How does a protein get a grip on a surface where histidines, small hydroxyl groups and amides are interspersed with methionine, valine and leucine? Polar groups give up water when they are buried and need new partners in return, while their greasy neighbours need a close fit. That was the problem posed by a patch of strands, loops and short helices on a CHRD domain-containing protein from a Deltaproteobacteria bacterium, and our binder was a nanobody. All the structures and outcomes here were predicted by computation, and none was tested in an experiment.

The target sequence was: MIRIGMVALAFGLAACGSSGPATHFTATMKASNEVGTTVNSSGTGTADYTVDGGTVTFTVNFSGLTSNANMAHIHVGPPGVNGTVAVSFTQLVPHAPDGGFSGSFTAANVLTASIPDGGMGVDAGDFNGLLQLMRAGNTYTNVHTTAYTGGEIRGQNQPQ

The starting nanobody was: QVQLVESGGGLVQAGGSLRLACIASGRTFSTYAMAWFRQAPGKEREFVAAISRNGGMTYYGESVKGRFTISRDNAKNTVYLQMNRLKPEDTAVYFCAAILETYDDSGYPTKREFWGQGTQVTVSS

Folding the sequences together gives this model.
């Protein structure tokens, strides 16, 4: 019988080899993650992001929204904080309460974005700065609807 | 503020090609992202393709990727959809959309969108 304890030892090492910075992120979006406005919705969604060189490919899905989706974004912000738009998907949104979209973005799609008080943010075009925020869990995916223009479902983008 | 008129629809055999055009009138075409959507009878309106304001980024729906190409000519206030290898499933009314997303002083987004009347595409088997 091996007594490891788990001890951290063998294990912190065994699982983690020398991996590089995260290149895959997921978000689980729900109304209870919205900040500043009470959102009464059973809607849910997911977002997946994969980094390949200077390109991020994405897939976003949502269902059960209270009205039609009409905008979607990556925002800068830790949990509980509203920040501004870093990447816009709004031209891709299918204007329905269920649906999804996919595509890719590069540095050219990164907008200047920050939280209030300026403690965290990215400048336009700063692809690596955006990835650093995503790796730190400090960005979120948000779907806005006609009923909830400030956002109906939200989820932090988590490295995988 | 912007009016959109689609053209180029029609009847085509499966495997064929069509090129749709959408001409914008009104102000500042170059400030809009442009998109094509389609709607088949009895179905929800479906995203087809989008192109950024300056033409530098394009996006495609999964069902048309590799077959359709969106482009724009800002000097002519026109967006195009080249549709190749058409299938009966592509039969729909195709709508052009102009999308303006603005941000207030706090950085919060607001969307305005403008739609054409649509052009029918019918693909026979």
């Amino acid at each position: 019988m091996i007594r490891i304890g788990m001890v951290a030892l063998a294990f912190g090492l065994a699982a983690c080899g020398s991996s590089g910075p995260a290149t895959h992120f997921t978000a689980t979006m729900k109304a209870s993650n919205e900040v500043g406005t009470t959102v009464n919705s059973s809607g849910t969604g997911t977002a997946d992001y994969t980094v390949d060189g200077g390109t991020v490919t994405f897939t976003v899905n949502f269902s059960g929204l209270t009205s039609n989706a009409n905008m979607a974004h990556i925002h800068v912000g830790p949990p509980g904080v509203n920040g501004t738009v870093a990447v816009s998907f709004t031209q891709l949104v299918p204007h329905a309460p269920d649906g999804g979209f996919s595509g890719s973005f590069t540095a050219a799609n990164v907008l200047t974005a920050s939280i209030p008080d300026g403690g965290m943010g990215v400048d336009a075009g700063d692809f690596n700065g955006l990835l650093q925020l995503m790796r730190a869990g400090n960005t979120y995916t948000n779907v806005h609807t006609t009923a909830y223009t400030g956002g109906e479902i939200r989820g932090q983008n988590q490295p995988q | 503020q912007v009016q959109l008129v689609e053209s180029g629809g029609g009847l085509v055999q499966a495997g064929g090609s069509l090129r749709l055009a959408c001409i914008a009138s009104g102000r500042t075409f170059s400030t809009y992202a442009m998109a094509w959507f389609r709607q088949a009878p009895g179905k929800e309106r479906e995203f087809v393709a989008a192109i950024s304001r300056n033409g530098g980024m394009t996006y495609y729906g999964e069902s048309v990727k590799g077959r359709f190409t969106i482009s724009r000519d800002n000097a002519k206030n026109t967006v195009y959809l080249q549709m190749n290898r058409l299938k009966p499933e592509d039969t729909a009314v195709y709508f052009c959309a102009a999308i303006l997303e603005t941000y207030d002083d706090s950085g919060y987004p607001t969307k305005r969108e403008f739609w054409g009347q649509g052009t029918q595409v019918t693909v026979s088997s």

Numbering ran sequentially along each chain, with no antibody scheme. Each trial mutated the best nanobody so far, which I'll call the reference, and was compared with it.

Trial 1 changed Lys111 to Thr in CDR3, and predicted binding was stronger. The lysine had stretched across the target's Asn70, Met71 and Thr90, hydrogen bonding to His95 and the backbone of Asn70. Threonine kept only Met71. The nanobody also shifted, bringing CDR2 against the target's Phe58, Ala108 and Asn109 while giving up CDR3 contacts with Gln91 and His95. Perhaps the shorter side chain let the whole binder settle better. Thr111 was carried forward.

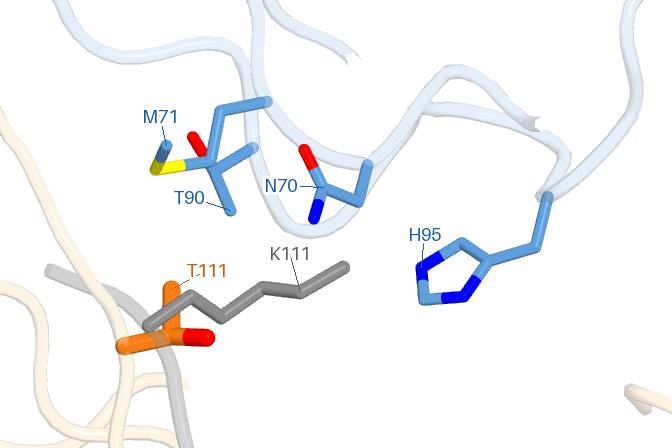
Lys111 to Thr, with the old side chain in gray, the new one in orange, and target residues Asn70, Met71, Thr90 and His95 in blue. These views use one predicted model apiece and draw its polar contacts as dashes; the text counts only contacts that most of the models share.

In trial 2, Pro109 to Arg, also in CDR3, was predicted to diminish binding greatly. The proline had nestled among the target's Met71, His73, His75, Val85 and His144. With arginine, the nanobody could not be placed reliably, so there were no new contacts to read. A compact, rigid ring may have suited that spot better than a long, charged chain.

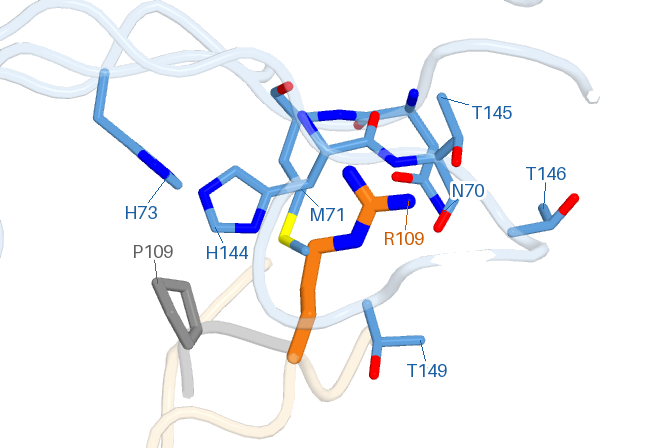
Pro109 to Arg, laid onto the reference pose, with target residues including Met71, His73 and His144.

Trial 3 took Glu101 to Phe in the same loop, and the variant was predicted to bind far worse. The glutamate had hydrogen bonded to the target's His73, Ser88 and Thr90. A phenyl ring cannot replace those bonds, which may be why no dependable complex emerged.

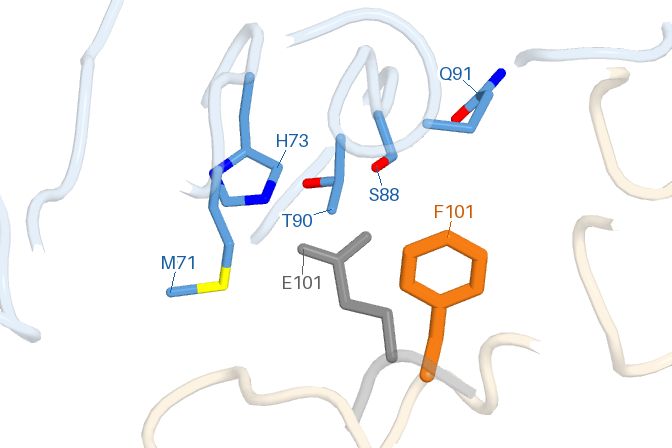
Glu101 to Phe, superimposed on the reference pose near target residues His73, Ser88 and Thr90.

Trial 4 moved to CDR2 with Ser52 to Tyr, which was superior by the score. The serine had only grazed the target's Gln91 and Asn109, whereas tyrosine rested against Gln91, plausibly offering that side chain a broad surface to lie on. The binder moved again, and its framework Phe37 met the target's Val93 and Pro94. The gain came despite the loss of the CDR2 contacts acquired in trial 1, and despite binder Glu44 approaching the like-charged target Asp98. Tyr52 joined Thr111 in the reference.

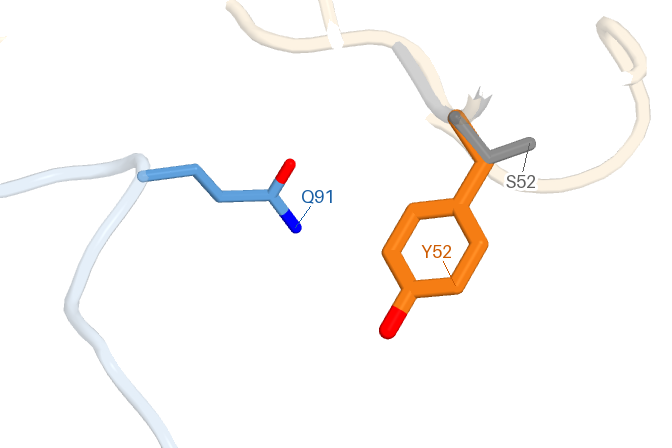
Ser52 to Tyr beside target Gln91, with the previous binder laid onto the new pose.

Trial 5 combined Ala33 to Lys in CDR1 with Gly107 to Asn and Glu113 to Lys in CDR3. Predicted binding was much weaker. The alanine had lightly brushed target Gln91, and the glycine target Thr84 and Val85, while the glutamate hydrogen bonded to target His95 in this reference. The variant had no trustworthy placement. Crowding or charge reversal could have been responsible, but the three mutations could not be separated.

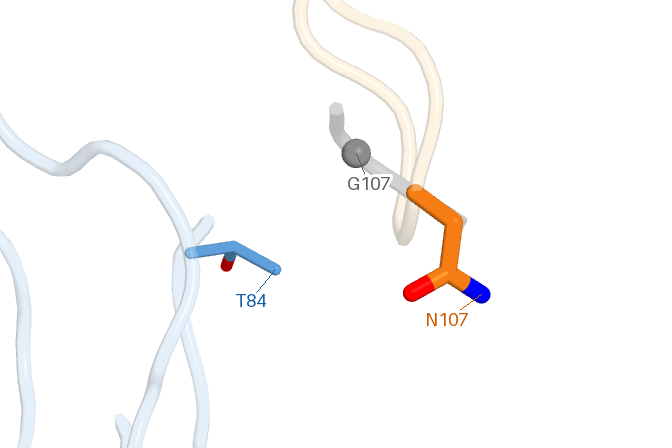
Gly107 to Asn near target Thr84, overlaid on the reference pose.

Trial 6, Thr31 to Asp in CDR1, was inferior by the score. Neither residue held a steady contact with the target. The pose changed, drawing binder Tyr103 toward the target's Thr84 and Val85 and parting binder Phe37 from target Val93, but the contacts offered no clear explanation for the decline.

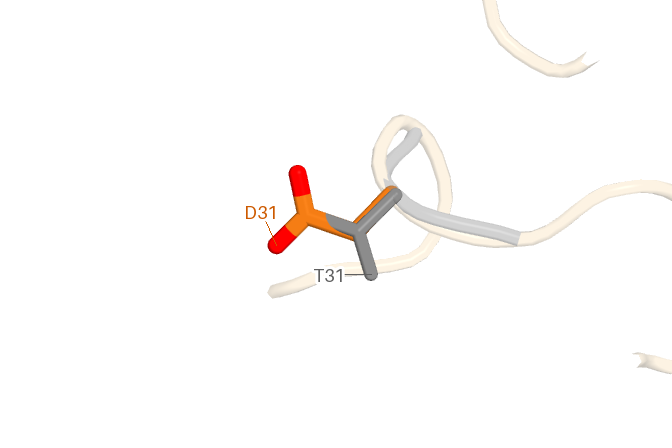
Thr31 to Asp, with the previous binder laid onto the new pose and no target residue near enough to draw.

With Pro109 to Lys in trial 7, the nanobody was predicted to bind much worse. Proline had sat against the target's Met71, His73 and Val85, and the lysine variant found no convincing arrangement. This echoed arginine, although both are long and positive, so charge and shape remained entangled.

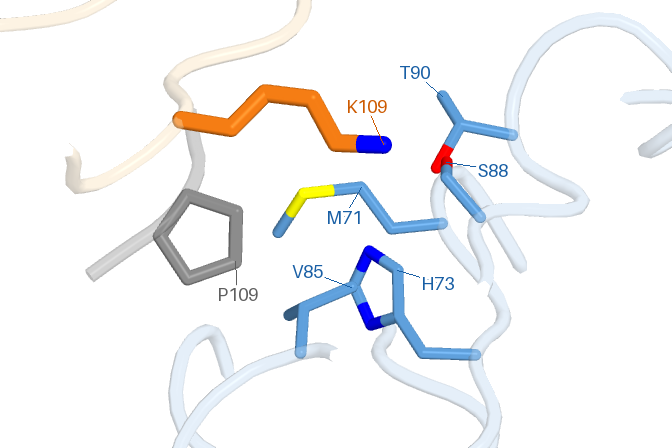
Pro109 to Lys, placed on the reference pose near target residues Met71, His73 and Val85.

Trial 8 made three CDR3 mutations, Glu101 to Tyr, Thr111 to Asn and Glu113 to Asp, and together they were predicted to diminish binding sharply. The old residues had engaged, respectively, the target's cluster of His73, Ser88 and Thr90, its Met71, and its His95. The new complex was too uncertain to interpret. Trial 3 made the aromatic ring at position 101 a suspect, without clearing the other two changes.

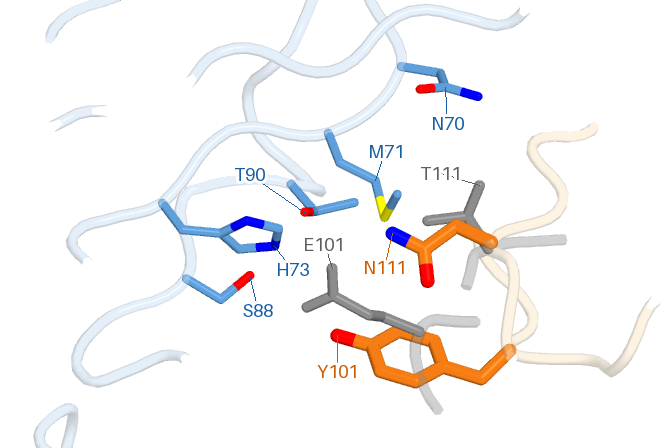
Glu101 to Tyr and Thr111 to Asn, laid onto the reference pose with target residues Asn70, Met71, His73, Ser88 and Thr90.

Trial 9 changed Glu101 to Leu, and predicted binding was far weaker. Leucine is much nearer glutamate in size, but its side chain cannot hydrogen bond to the target's His73, Ser88 or Thr90, and again no reliable pose appeared. That suggested the missing carboxylate mattered, beyond any problem of bulk.

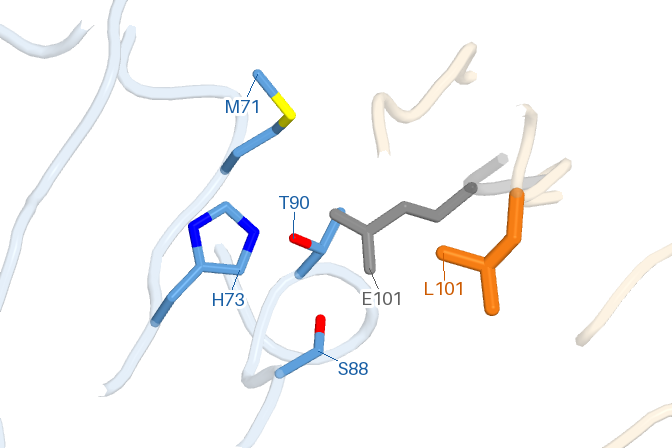
Glu101 to Leu, overlaid on the reference pose with target residues Met71, His73, Ser88 and Thr90.

Thr111 to Phe, in trial 10, was markedly inferior by the score. Where threonine had touched only the target's Met71, phenylalanine also reached Asn70, Thr90 and His95, much as the original lysine had. Meanwhile, binder Phe37 lost its hold on target Val93 and Pro94. Notice that both large residues made more local contacts than threonine and both fared worse. Bulk here may have hindered the fit elsewhere.

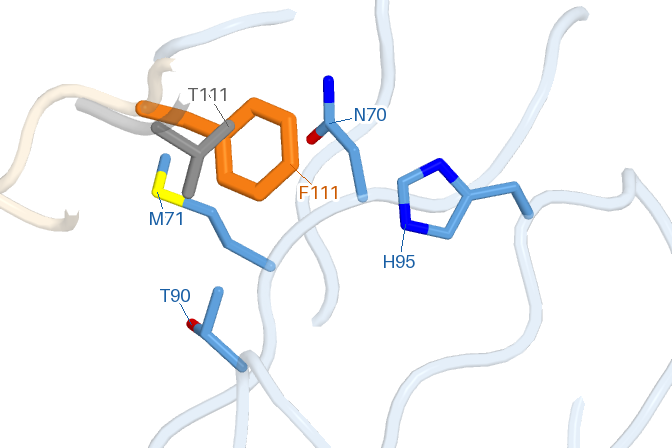
Thr111 to Phe among target residues Asn70, Met71, Thr90 and His95.

Trial 11 took Pro109 to Leu, and this variant was predicted to bind far worse. Leucine might seem a reasonable partner for the target's Met71, His73 and Val85, yet no well-defined complex formed in the model. Positive charge therefore could not explain all the losses at this position. Proline's compact shape, or its restraint on the loop backbone, was the likelier requirement.

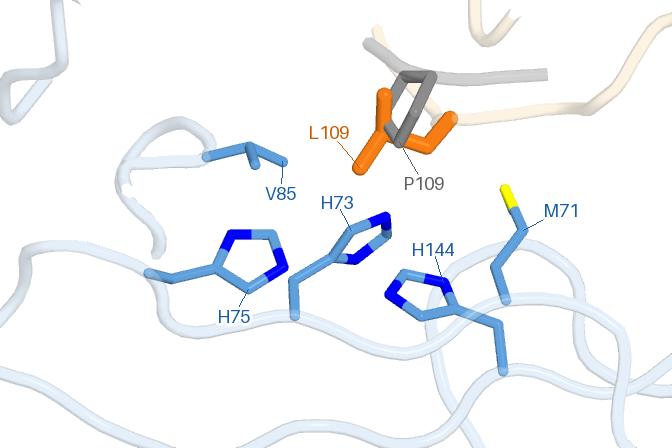
Pro109 to Leu with target residues Met71, His73, His75, Val85 and His144.

Trial 12 changed Ala35 to Gly in CDR1, Tyr59 to Arg in CDR2 and Tyr108 to Pro in CDR3, and predicted binding was weaker. Glycine lost alanine's faint contact with target Gln91. Arginine traded a hydrogen bond to target Asn109 for one to the backbone of Leu92, and lay along Leu92 and Pro94. Proline touched the target's Thr149 and Gly150 but lacked tyrosine's hydrogen bonds to their backbone. The pose also shifted, separating binder Phe37 from target Val93 and Pro94, and no single mutation could be blamed.

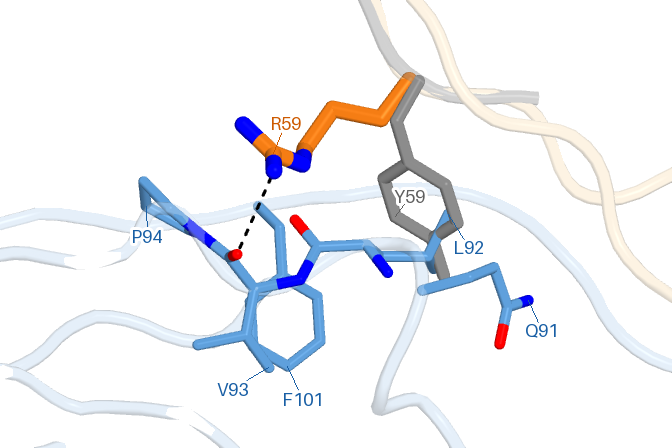
Tyr59 to Arg near target Leu92 and Pro94, with the previous binder superimposed on the new pose.

In trial 13, Ile99 to Leu, Tyr108 to Lys and Glu113 to Asp, all in CDR3, were predicted to diminish binding. Leucine preserved the contact with target Gln91. Lysine, however, lost the backbone hydrogen bonds to target Thr149 and Gly150, and the shorter aspartate scarcely reached target His95. Those missing polar links were a plausible cause, though neither loss was tested alone.

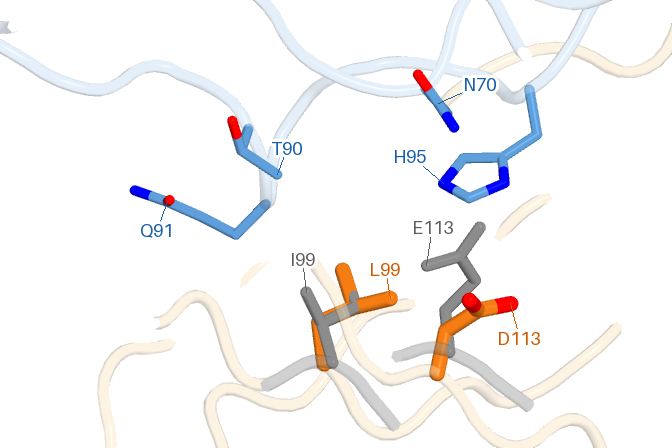
Ile99 to Leu and Glu113 to Asp with target residues Asn70, Thr90, Gln91 and His95.

Trial 14 brought together Thr31 to Asp, Tyr59 to Asn and Thr110 to Ser, one in each CDR, and the set was predicted to boost binding greatly. In place of tyrosine's hydrogen bond to target Asn109, asparagine bonded to the backbone of the target's Leu92 and Gly100 and leaned against Phe101. Binder Asp31 just skimmed target Gln91, and Ser110, like the threonine before it, hardly met target Met71. As the nanobody repositioned, its Ala33, Phe37 and Phe47 came against the target's Gln91, His95 and Pro94, respectively.

A short amide satisfying exposed backbone groups was an attractive explanation, especially since Asp31 alone had been unfavorable. Still, Asn59 was not tested in isolation, so the credit belonged to the set. All three mutations entered the reference.

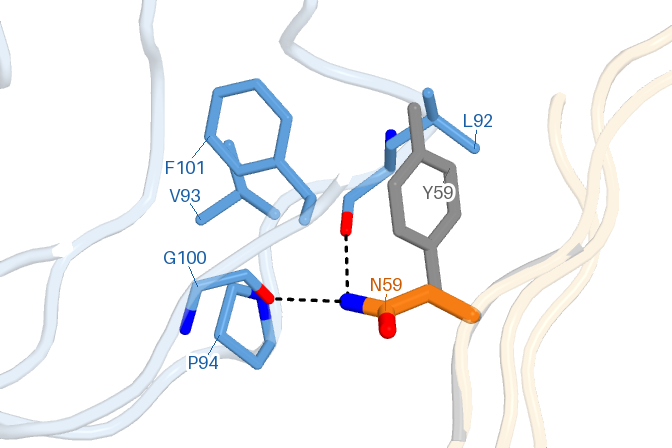
Tyr59 to Asn near target Leu92, Gly100 and Phe101, with the previous binder laid onto the new pose.

Trial 15, Arg53 to Trp in CDR2, left predicted binding about the same. Both residues lay against target Gln91 and hydrogen bonded to it through their own backbone, which probably explained why such different side chains were tolerated. The reference kept arginine.

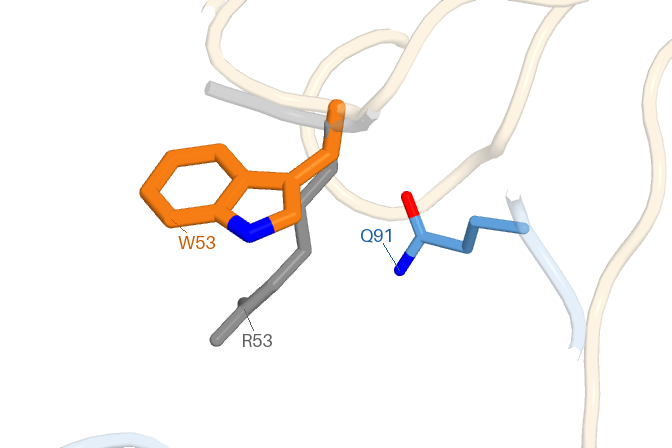
Arg53 to Trp beside target Gln91.

Ser106 to His in CDR3, trial 16, was essentially level by the score. Either side chain made only glancing contact with target Thr84, as one might expect at the rim of an interface. Serine stayed.

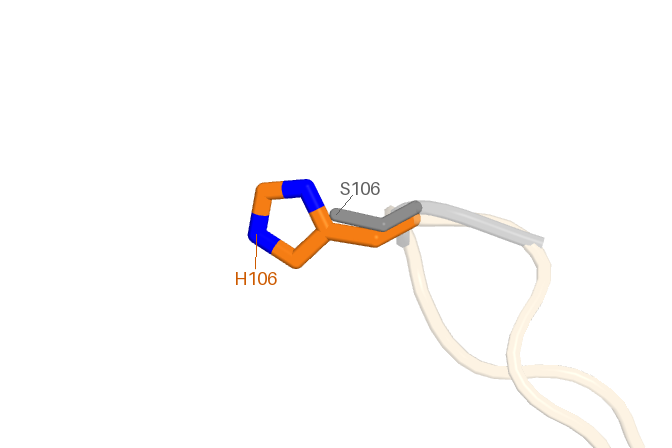
Ser106 to His, with no target residue close enough to be shown.

Trial 17 changed Glu101 to Ser, and predicted binding was much weaker. The hydrogen bonds to the target's His73, Ser88 and Thr90 had persisted in every reference, and the serine variant could not be positioned with any certainty. Being polar was evidently insufficient, since serine has neither glutamate's reach nor its charge.

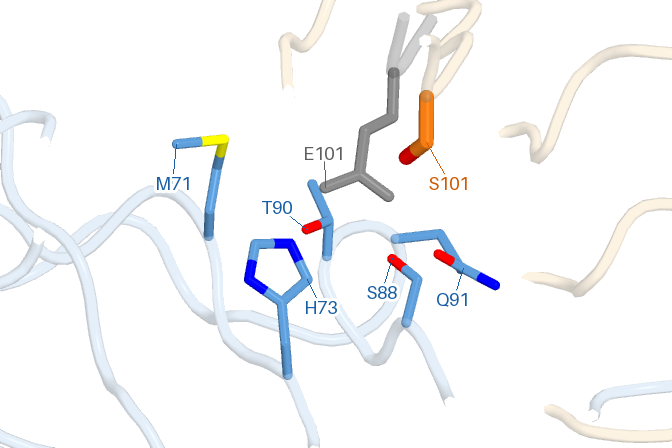
Glu101 to Ser, laid onto the reference pose near target residues His73, Ser88 and Thr90.

Trial 18 combined Tyr52 to Ser and Asn59 to Tyr, both returns to the starting CDR2 residues, with Tyr103 to Phe in CDR3. The variant was predicted to bind far worse. Serine still touched target Gln91, and phenylalanine still touched target Val85. Tyrosine at 59 rested on the target's Leu92 and Ser102, but without asparagine's bonds to the backbone. Binder Arg53 also lost target Gln91, and binder Met57 lost target Gly103, although binder Glu113 regained target His95. This was consistent with an important role for the remodelled CDR2, but did not isolate it.

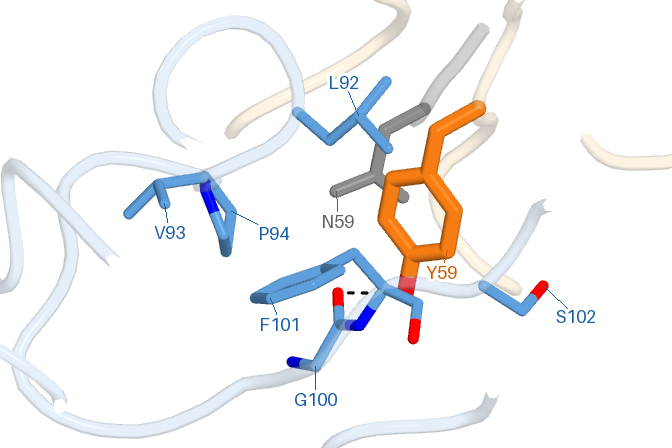
Asn59 to Tyr with target residues including Leu92, Gly100, Phe101 and Ser102.

The best design overall was therefore the one from trial 14, which was predicted to bind far better than the start. It carried Thr31 to Asp, Ser52 to Tyr, Tyr59 to Asn, Thr110 to Ser and Lys111 to Thr, and its interface was modelled with confidence.

Its sequence was: QVQLVESGGGLVQAGGSLRLACIASGRTFSDYAMAWFRQAPGKEREFVAAIYRNGGMTNYGESVKGRFTISRDNAKNTVYLQMNRLKPEDTAVYFCAAILETYDDSGYPSTREFWGQGTQVTVSS

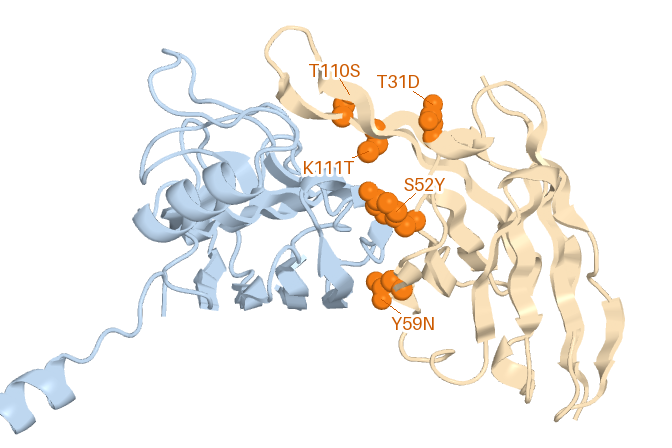
The whole final complex, with the target in pale blue, the binder in pale orange, and side chains that differ from the start as orange spheres.

So what did this target want from a binder? In CDR3, the predictions favored a glutamate at 101 to meet the target's His73, Ser88 and Thr90, a proline at 109 against its Met71, His73 and Val85, and a small threonine at 111 beside its Met71. In CDR2, they favored a tyrosine at 52 against target Gln91 and, as part of a combination, an asparagine at 59 bonding to the target backbone at Leu92 and Gly100. The binder's framework Phe37 and Phe47 extended the interface over target His95 and Pro94, while binder positions 53 and 106 each tolerated the one substitution tried.

The predictions argued against hydrophobic or short replacements for binder Glu101, longer and more flexible residues in place of Pro109, and bulk at 111. They favored matching each polar patch with a partner of suitable reach, and a side chain that touched more of the target did not necessarily make a better design.